Mutations in a minibinder against a Vibrionaceae tetratricopeptide repeat protein

The target is a tetratricopeptide repeat protein from Vibrionaceae, or possibly one domain of it.

Target sequence: MTKPNVEDISRFNRYFAIESNNEFWSLSESDLNEEEKHRLMVTAFSSLYHWKEVGTQENVELANLAVARSLCVNQSPLSVSFAQTAYHYFDKSGADWIQAFTNAVLSHALLIVGEKAQSIELYEKALSIQSDLSEGDKQVFDATFNTMPDPIIMVTTKH

Starting binder sequence: MRRRRTAAERRERERIWALAREWAYKNLDNPDVPESALIFFGAFRFLRFAKTNPSLRRFIASR

Predicted complex (target, then binder):
């Protein structure tokens, strides 16, 4: 078997990064069974791996956000570190719809680890950004955001 | 609680995503298609690109 050359390796890394990204976001819009929740993590980590080989920092940080989302869906406290990395990158440089996502995902991650006050703060920031999004960007954000828990309701209904 | 999608809505969304993935595969090495046009964060973003991208519009029409 002939070893793939560097150009082929780079092209396939980019293909799998893109394919994994697109499958991830397709799953992310859906109600997921346990197998699909697992698949969500597989696609997110695959996208992160392949973007680290060939992608820009923006590609990598969007993949970190996808990983954080997938870990949130699976109730993993490991989500916090991935969400924080993406948040720190995009807080100063991200497009509005990306900032809405980073705030929403970090909010969910913090809720999982019991940081309710910070979770609510970030959720409110995500809502504020959402209110100013263009209709097209809002549709993109809402498709996934509408699957996330509302920490404000959960806090107000618990004793 | 979010309204559940009907079976028809799920099939259409799956069709749109299948088109998006095939488009990305077909155009991976196409210098006339920027990488940002191959990466999607929602089914409606793919359709929005079609409104302003004649090549993508023709691709969708051919399917």
């Amino acid at each position: 078997m002939t070893k793939p050359n560097v150009e082929d390796i780079s092209r396939f890394n980019r293909y799998f990064a893109i394919e994994s990204n697109n499958e991830f976001w397709s799953l992310s819009e859906s109600d997921l069974n346990e197998e699909e929740k697992h698949r969500l993590m597989v696609t997110a980590f695959s996208s992160l791996y392949h973007w680290k080989e060939v992608g820009t920092q923006e590609n990598v940080e969007l993949a970190n956000l996808a990983v954080a989302r997938s870990l949130c869906v699976n109730q993993s406290p490991l989500s916090v570190s991935f969400a924080q990395t993406a948040y720190h990158y995009f807080d100063k440089s991200g497009a509005d719809w990306i900032q809405a996502f980073t705030n929403a995902v970090l909010s969910h991650a913090l809720l999982i680890v019991g940081e309710k006050a910070q979770s609510i703060e970030l959720y409110e920031k995500a809502l504020s950004i959402q209110s100013d999004l263009s209709e097209g960007d809002k549709q993109v954000f809402d498709a996934t955001f509408n699957t996330m828990p509302d920490p404000i309701i959960m806090v107000t209904t618990k004793h | 609680m979010r309204r559940r999608r009907t079976a028809a809505e799920r099939r259409e969304r799956e069709r749109i995503w299948a088109l998006a993935r095939e488009w990305a595969y077909k155009n991976l090495d196409n210098p006339d298609v920027p990488e940002s046009a191959l990466i999607f964060f929602g089914a409606f973003r793919f359709l929005r690109f079609a409104k302003t991208n004649p090549s993508l519009r023709r691709f969708i029409a051919s399917r």

All structures and effects on binding described here are computed estimates, and none has been tested by experiment.

1. Problem: Each mutant is compared with the reference, the best design so far, which at first is the starting binder. What does the mutation E35A do in a binder loop? Solution: The mutant is less likely to bind, by the model. Binder E35 forms a salt bridge with target R14 and rests against target W51. Alanine has neither the charge nor the reach of glutamate, which may explain the setback, although the mutant cannot be placed reliably on the target.

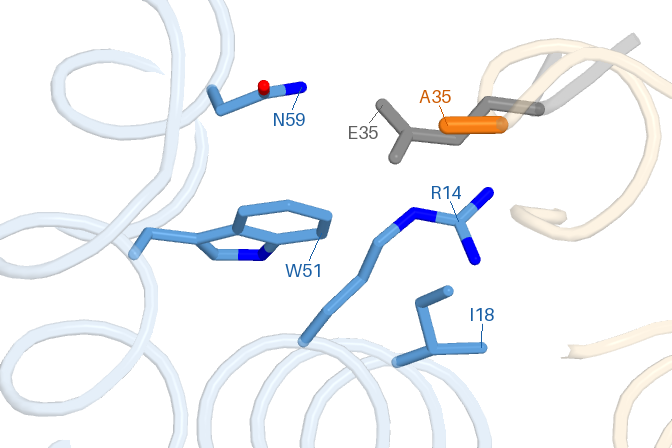
E35A is shown with target R14, I18, W51 and N59, with the old side chain in gray, the new one in orange and target residues in blue. Each close-up shows one of several predicted models, with close polar atoms joined by dashes; only those that persist from model to model count as bonds in the text.

2. Problem: How does the binder fare with the loop mutation D29M? Solution: Its predicted chance of binding stays about the same, and the reference is kept. Methionine gives up the aspartate's salt bridge with target R11 but still lies against that residue, while binder E35 gains contact with target I18. This charge pair seems dispensable when another side chain maintains the contact.

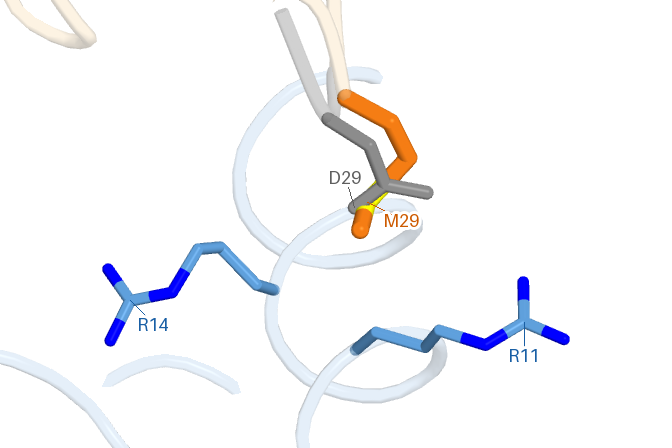
D29M is shown with target R11 and R14.

3. Problem: What follows from L38N, further along the binder loop? Solution: Binding becomes less likely in the model. Binder L38 sits against target I18, and its backbone makes a hydrogen bond to target N22. The mutant yields no trustworthy bound structure, but a reasonable inference is that polar asparagine is a poor partner for the hydrophobic isoleucine. Leucine stays.

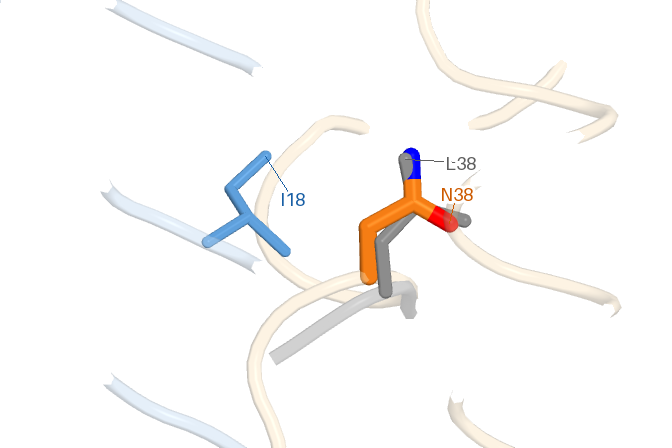
L38N is shown beside target I18.

4. Problem: What is the effect of W17N, in the binder's first helix? Solution: The model finds this mutant about as likely to bind as the reference, and it is not adopted. The tryptophan lies across target N22, W25, S26 and E29 and donates a hydrogen bond to E29. The smaller asparagine stays against target S26 and forms hydrogen bonds with both S26 and E29. Elsewhere, binder R2 gains a hydrogen bond to the backbone of target M148, and binder F44 meets target V140 and A143. These gains may offset the lost ring.

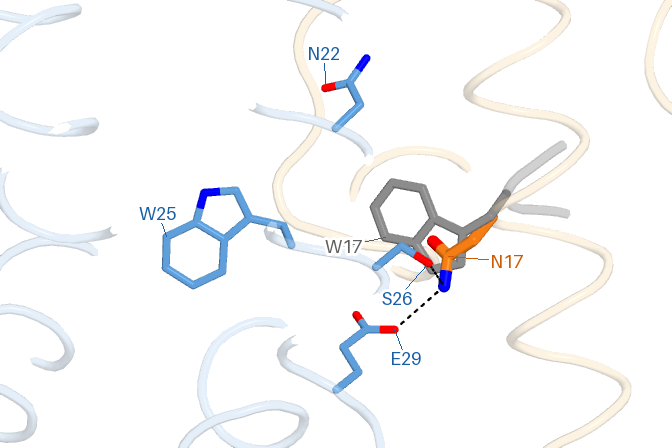
W17N is shown with target N22, W25, S26 and E29.

5. Problem: How does the loop mutation I39M compare with the reference? Solution: Modelled binding is essentially unchanged, so isoleucine remains. Methionine preserves the contacts with target I18 and W51 and also reaches target N21, while binder E35 gains a hydrogen bond to target N59. This patch appears to accept either hydrophobic side chain.

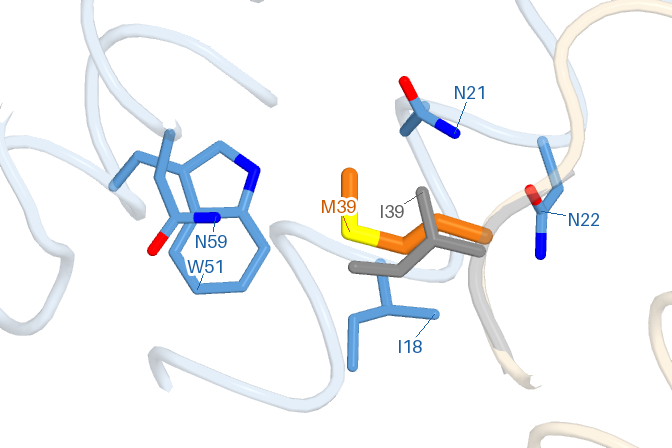
I39M is shown with target I18, N21, N22, W51 and N59.

6. Problem: What happens when E35F puts an aromatic ring in the binder loop? Solution: The model rates the mutant less likely to bind, and it is dropped. No dependable complex emerges. Phenylalanine could in principle lie against target W51, but it cannot form the salt bridge with target R14. Since alanine also falls short here, the missing carboxylate is a likelier cause than size.

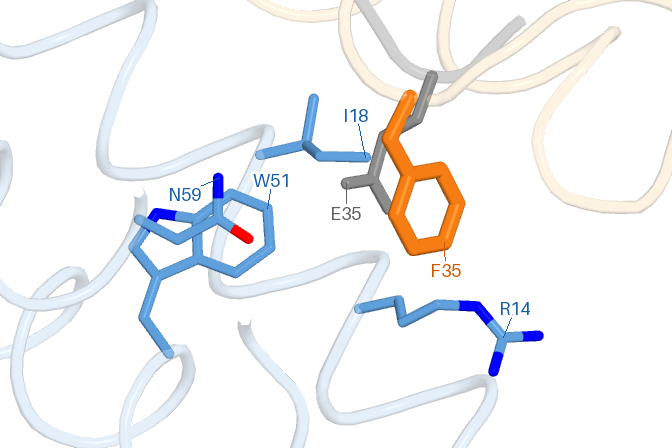
E35F is shown with target R14, I18, W51 and N59.

7. Problem: What does A43L do in the binder's second helix? Solution: It leaves the predicted likelihood of binding about level and is not carried forward. Position 43 makes a hydrogen bond to target E29 through its backbone, which leucine does just as alanine does. Other contacts shift: binder W17 loses target W25 and E29 but gains a hydrogen bond to target S26, binder R5 gains one to target S30, and binder R21 settles against target E19. The gains and losses may cancel.

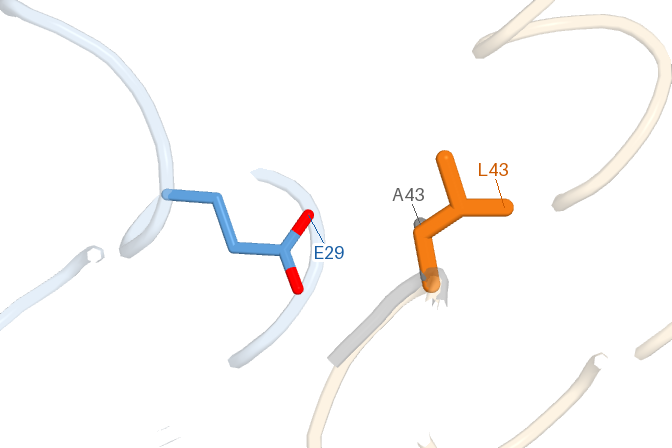
A43L is shown beside target E29.

8. Problem: How does the binder respond to R13H, in its first helix? Solution: By the model it is neither more nor less likely to bind, and the reference stands. Arginine makes a salt bridge with target E29 and a hydrogen bond to target S30. Histidine instead touches target S26 and forms a hydrogen bond with E29, so a shorter polar side chain seems to serve about equally well.

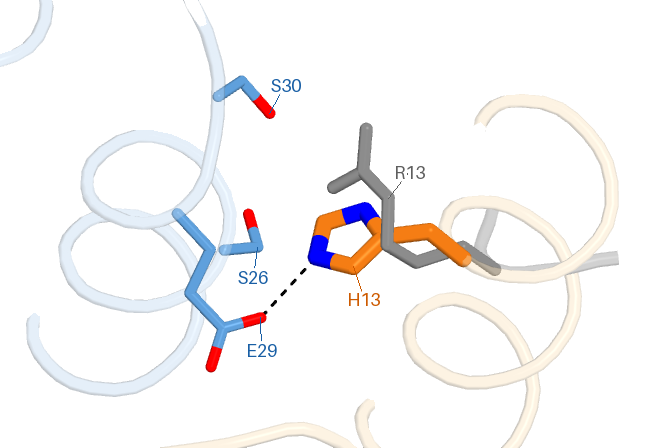
R13H is shown with target S26, E29 and S30.

9. Problem: What comes of F44A, in the binder's second helix? Solution: The mutant is more likely to bind, by the model, and becomes the reference. Both phenylalanine and alanine only graze target Q139, so the contacts do not explain the gain. One possibility is that alanine, which favors helices, supports the binder's fold better than a large ring with little to do at the interface.

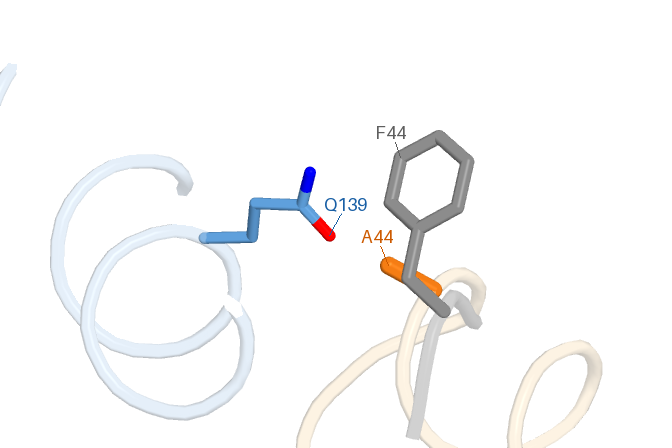
F44A is shown beside target Q139.

10. Problem: With F44A in place, what does R2Q do in the loop at the binder's N terminus? Solution: The computed prospect of binding hardly moves, and R2 is retained. In this reference the arginine only brushes target D31 and T147, whereas glutamine rests against T147. Binder R13 gains a hydrogen bond to target S30, binder W17 loses its hydrogen bond to target E29, and binder R21 leans on target E19 in place of E23. The charge at position 2 appears to matter little.

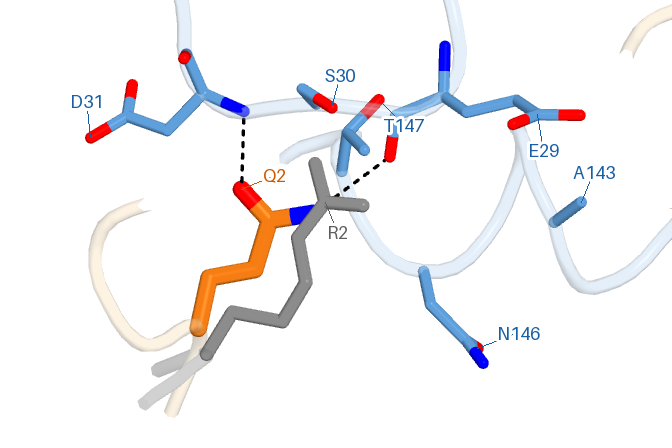
R2Q is shown with target E29, S30, D31, A143, N146 and T147.

11. Problem: How does F41P fare, in the loop just before the binder's second helix? Solution: The model makes binding more likely, and F41P joins F44A in the reference. Phenylalanine contacts target W25, L62 and W97. Proline keeps both tryptophans and exchanges L62 for target V140. Its ring suits aromatic surfaces and restricts the backbone, which may help seat the loop. Binder I39 also gains contact with target N21, and binder R45 forms a salt bridge with target D137. In exchange, binder W17 leaves target N22, the backbone of binder F40 loses its hydrogen bond to target N21, and binder R48 loses one to the backbone of target G136.

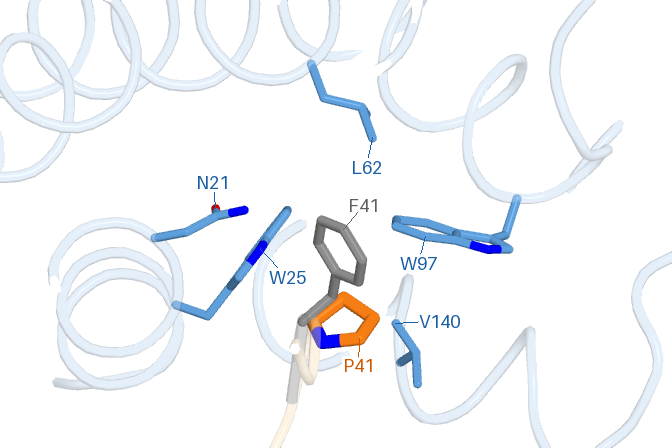
F41P is shown with target N21, W25, L62, W97 and V140.

12. Problem: What does W17H do in the first helix of this reference? Solution: The mutant is far less likely to bind, according to the model, and is set aside. Histidine touches target E23 and S26 but loses the tryptophan's contacts with target W25 and E29, including the hydrogen bond. Binder R2 loses a salt bridge with target D31 and binder I39 parts from target N21, although binder E35 lies closer against target R14. Since asparagine is tolerated in the starting binder, the need for the large ring may depend on the rest of the design.

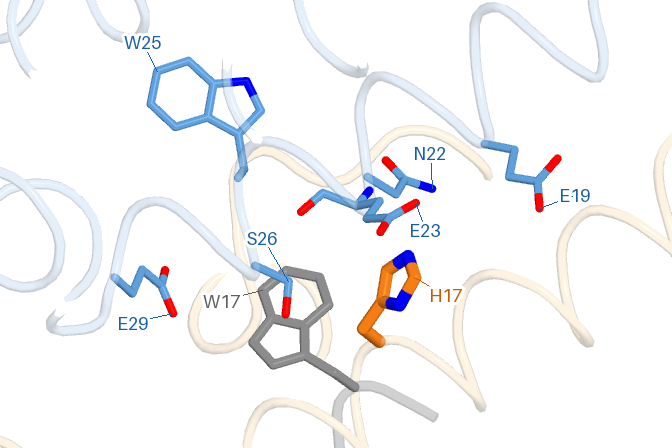
W17H is shown with target E19, N22, E23, W25, S26 and E29.

13. Problem: What is the result of A43K, in the binder's second helix? Solution: Binding is predicted to be far less likely, so alanine stays. The reference has a backbone hydrogen bond from this position to target E29, and lysine might seem a natural partner for that glutamate. The mutant has no reliable placement, however, so contacts cannot explain the result. Leucine's tolerance in the starting binder suggests that either the charge or the altered reference matters more than bulk alone.

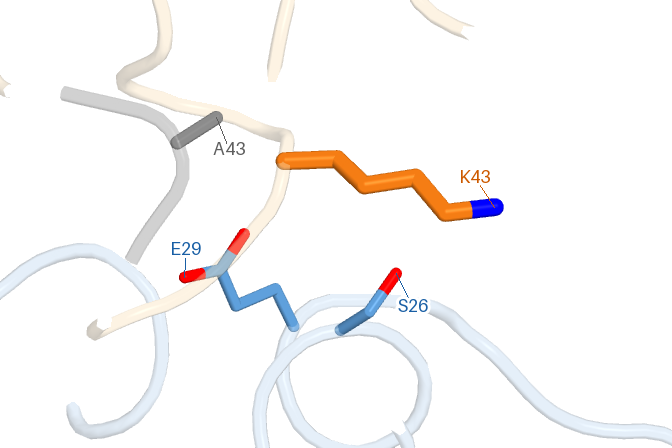
A43K is shown with target S26 and E29.

14. Problem: How does the binder fare with W17T in its first helix? Solution: Its modelled chance of binding falls sharply, and the reference holds. The bound arrangement is too uncertain to interpret. Threonine is probably too short to span target W25, S26 and E29 as tryptophan does in this reference, and its branched side chain is also a poor fit for a helix.

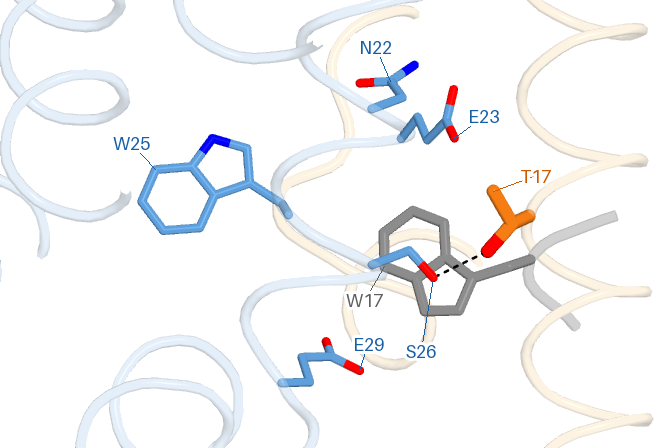
W17T is shown with target N22, E23, W25, S26 and E29.

15. Problem: What happens when F40Y adds a hydroxyl group in the binder loop? Solution: The model judges the mutant much less likely to bind, and F40 is kept. The backbone hydrogen bond to target N22 survives. Binder I39 loses target N21 and binder R45 loses target V140, while binder R2, W17 and L28 gain contact with target N146, N22 and R14, respectively. The hydroxyl may disturb the loop, but these mixed changes do not clearly account for so large a drop.

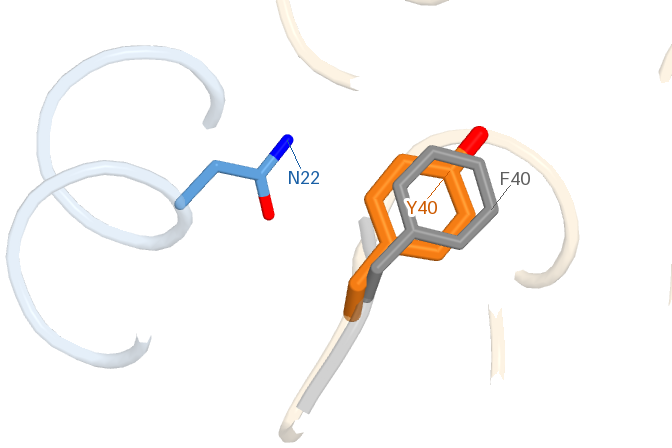
F40Y is shown beside target N22.

16. Problem: What follows from W17R, in the binder's first helix? Solution: This mutant is far less likely to bind in the model and is discarded. Arginine could in principle pair with target E29, but no credible complex is predicted. Together with histidine and threonine, it suggests that this reference relies on the broad tryptophan ring lying over target W25, S26 and E29.

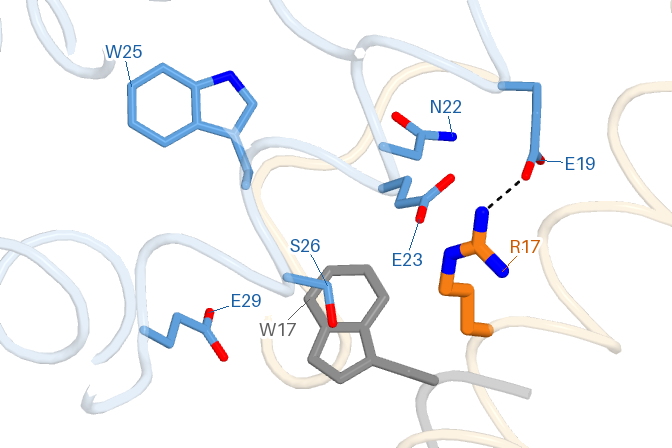
W17R is shown with target E19, N22, E23, W25, S26 and E29.

17. Problem: What does L28E do in the loop after the binder's first helix? Solution: It makes predicted binding much less likely, and leucine remains. Binder L28 rests on target Y15 and makes a backbone hydrogen bond to target R14. Glutamate loses both and lies against target R11 without forming a salt bridge. Binder I39 also loses target N21, while binder R4 gains a salt bridge with target D31. The hydrophobic contact with the tyrosine probably helps hold the loop in place.

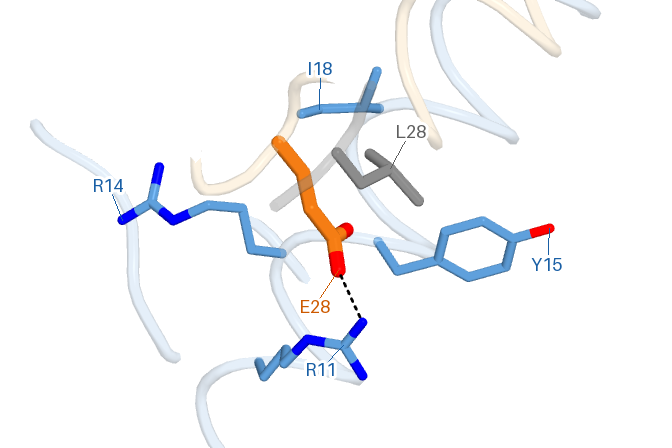
L28E is shown with target R11, R14, Y15 and I18.

18. Problem: What is the effect of Y25R, in the binder's first helix? Solution: By the model, the mutant is more likely to bind, and Y25R is carried forward with F44A and F41P. Arginine keeps the tyrosine's contact with target Y15 and adds a salt bridge with target E19. Its long side chain can lie along an aromatic ring while presenting a positive tip, which plausibly outweighs the lost contact between binder E35 and target W51.

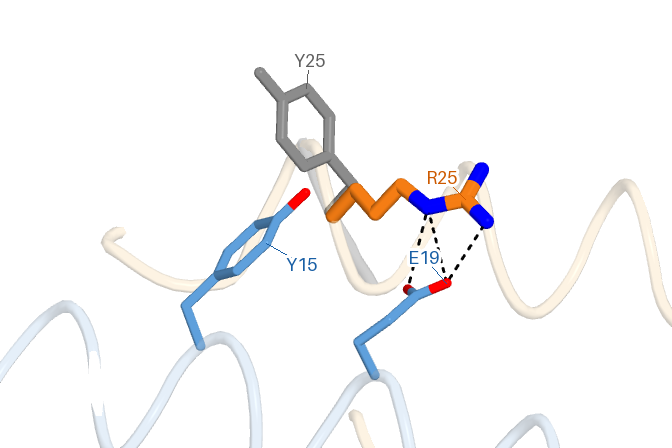
Y25R is shown with target Y15 and E19.

19. Problem: How does W17H fare once the binder's first helix also carries R25? Solution: The model finds it far less likely to bind, and the reference is unchanged. Histidine keeps the contact with target S26 and the hydrogen bond to target E29 but no longer lies against target W25 or E29. Binder I39 and R45 lose target N21 and V140, respectively. Binder R5 gains a hydrogen bond to the backbone of target A143, and binder R21 and E35 meet target N22 and W51. Preserving the hydrogen bond at position 17 is apparently not enough in this reference.

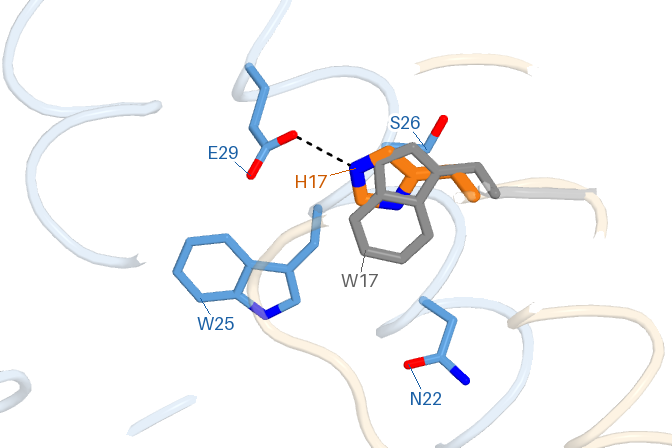
W17H is shown with target N22, W25, S26 and E29.

The best design overall is mutant 18, which carries Y25R, F41P and F44A. By the model it is far more likely to bind than the starting binder, and its interface is predicted with confidence.

Final binder sequence: MRRRRTAAERRERERIWALAREWARKNLDNPDVPESALIFPGAARFLRFAKTNPSLRRFIASR

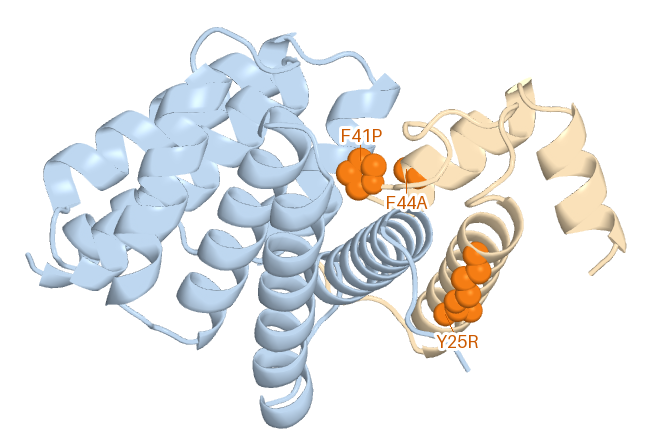
The whole final complex is shown with the target in pale blue, the binder in pale orange and the side chains changed by Y25R, F41P and F44A as orange spheres.

For this target, the predictions favor a binder loop with well-placed hydrophobic side chains: L28 on target Y15, L38 on target I18, I39 on target I18, N21 and W51, and P41 against target W25, W97 and V140. The backbones of binder L38 and F40 make hydrogen bonds to target N22. In the helices, the predictions favor alanine at binder positions 43 and 44, and tryptophan at 17 covering target W25, S26 and E29.

They also favor particular charge pairs, chiefly binder E35 with target R14 and binder R25 with target E19. Binder positions 2, 13 and 29 look more permissive, and position 39 accepts methionine, although each is tested with only one substitution in an earlier reference.

The predictions argue against removing the acid at binder position 35, placing polar or charged side chains at 28 or 38, and using tyrosine at 40 or lysine at 43. Once A44 and P41 are present, every tested replacement of binder W17 is strongly disfavored, so tolerance seen in one design should be checked again in the next.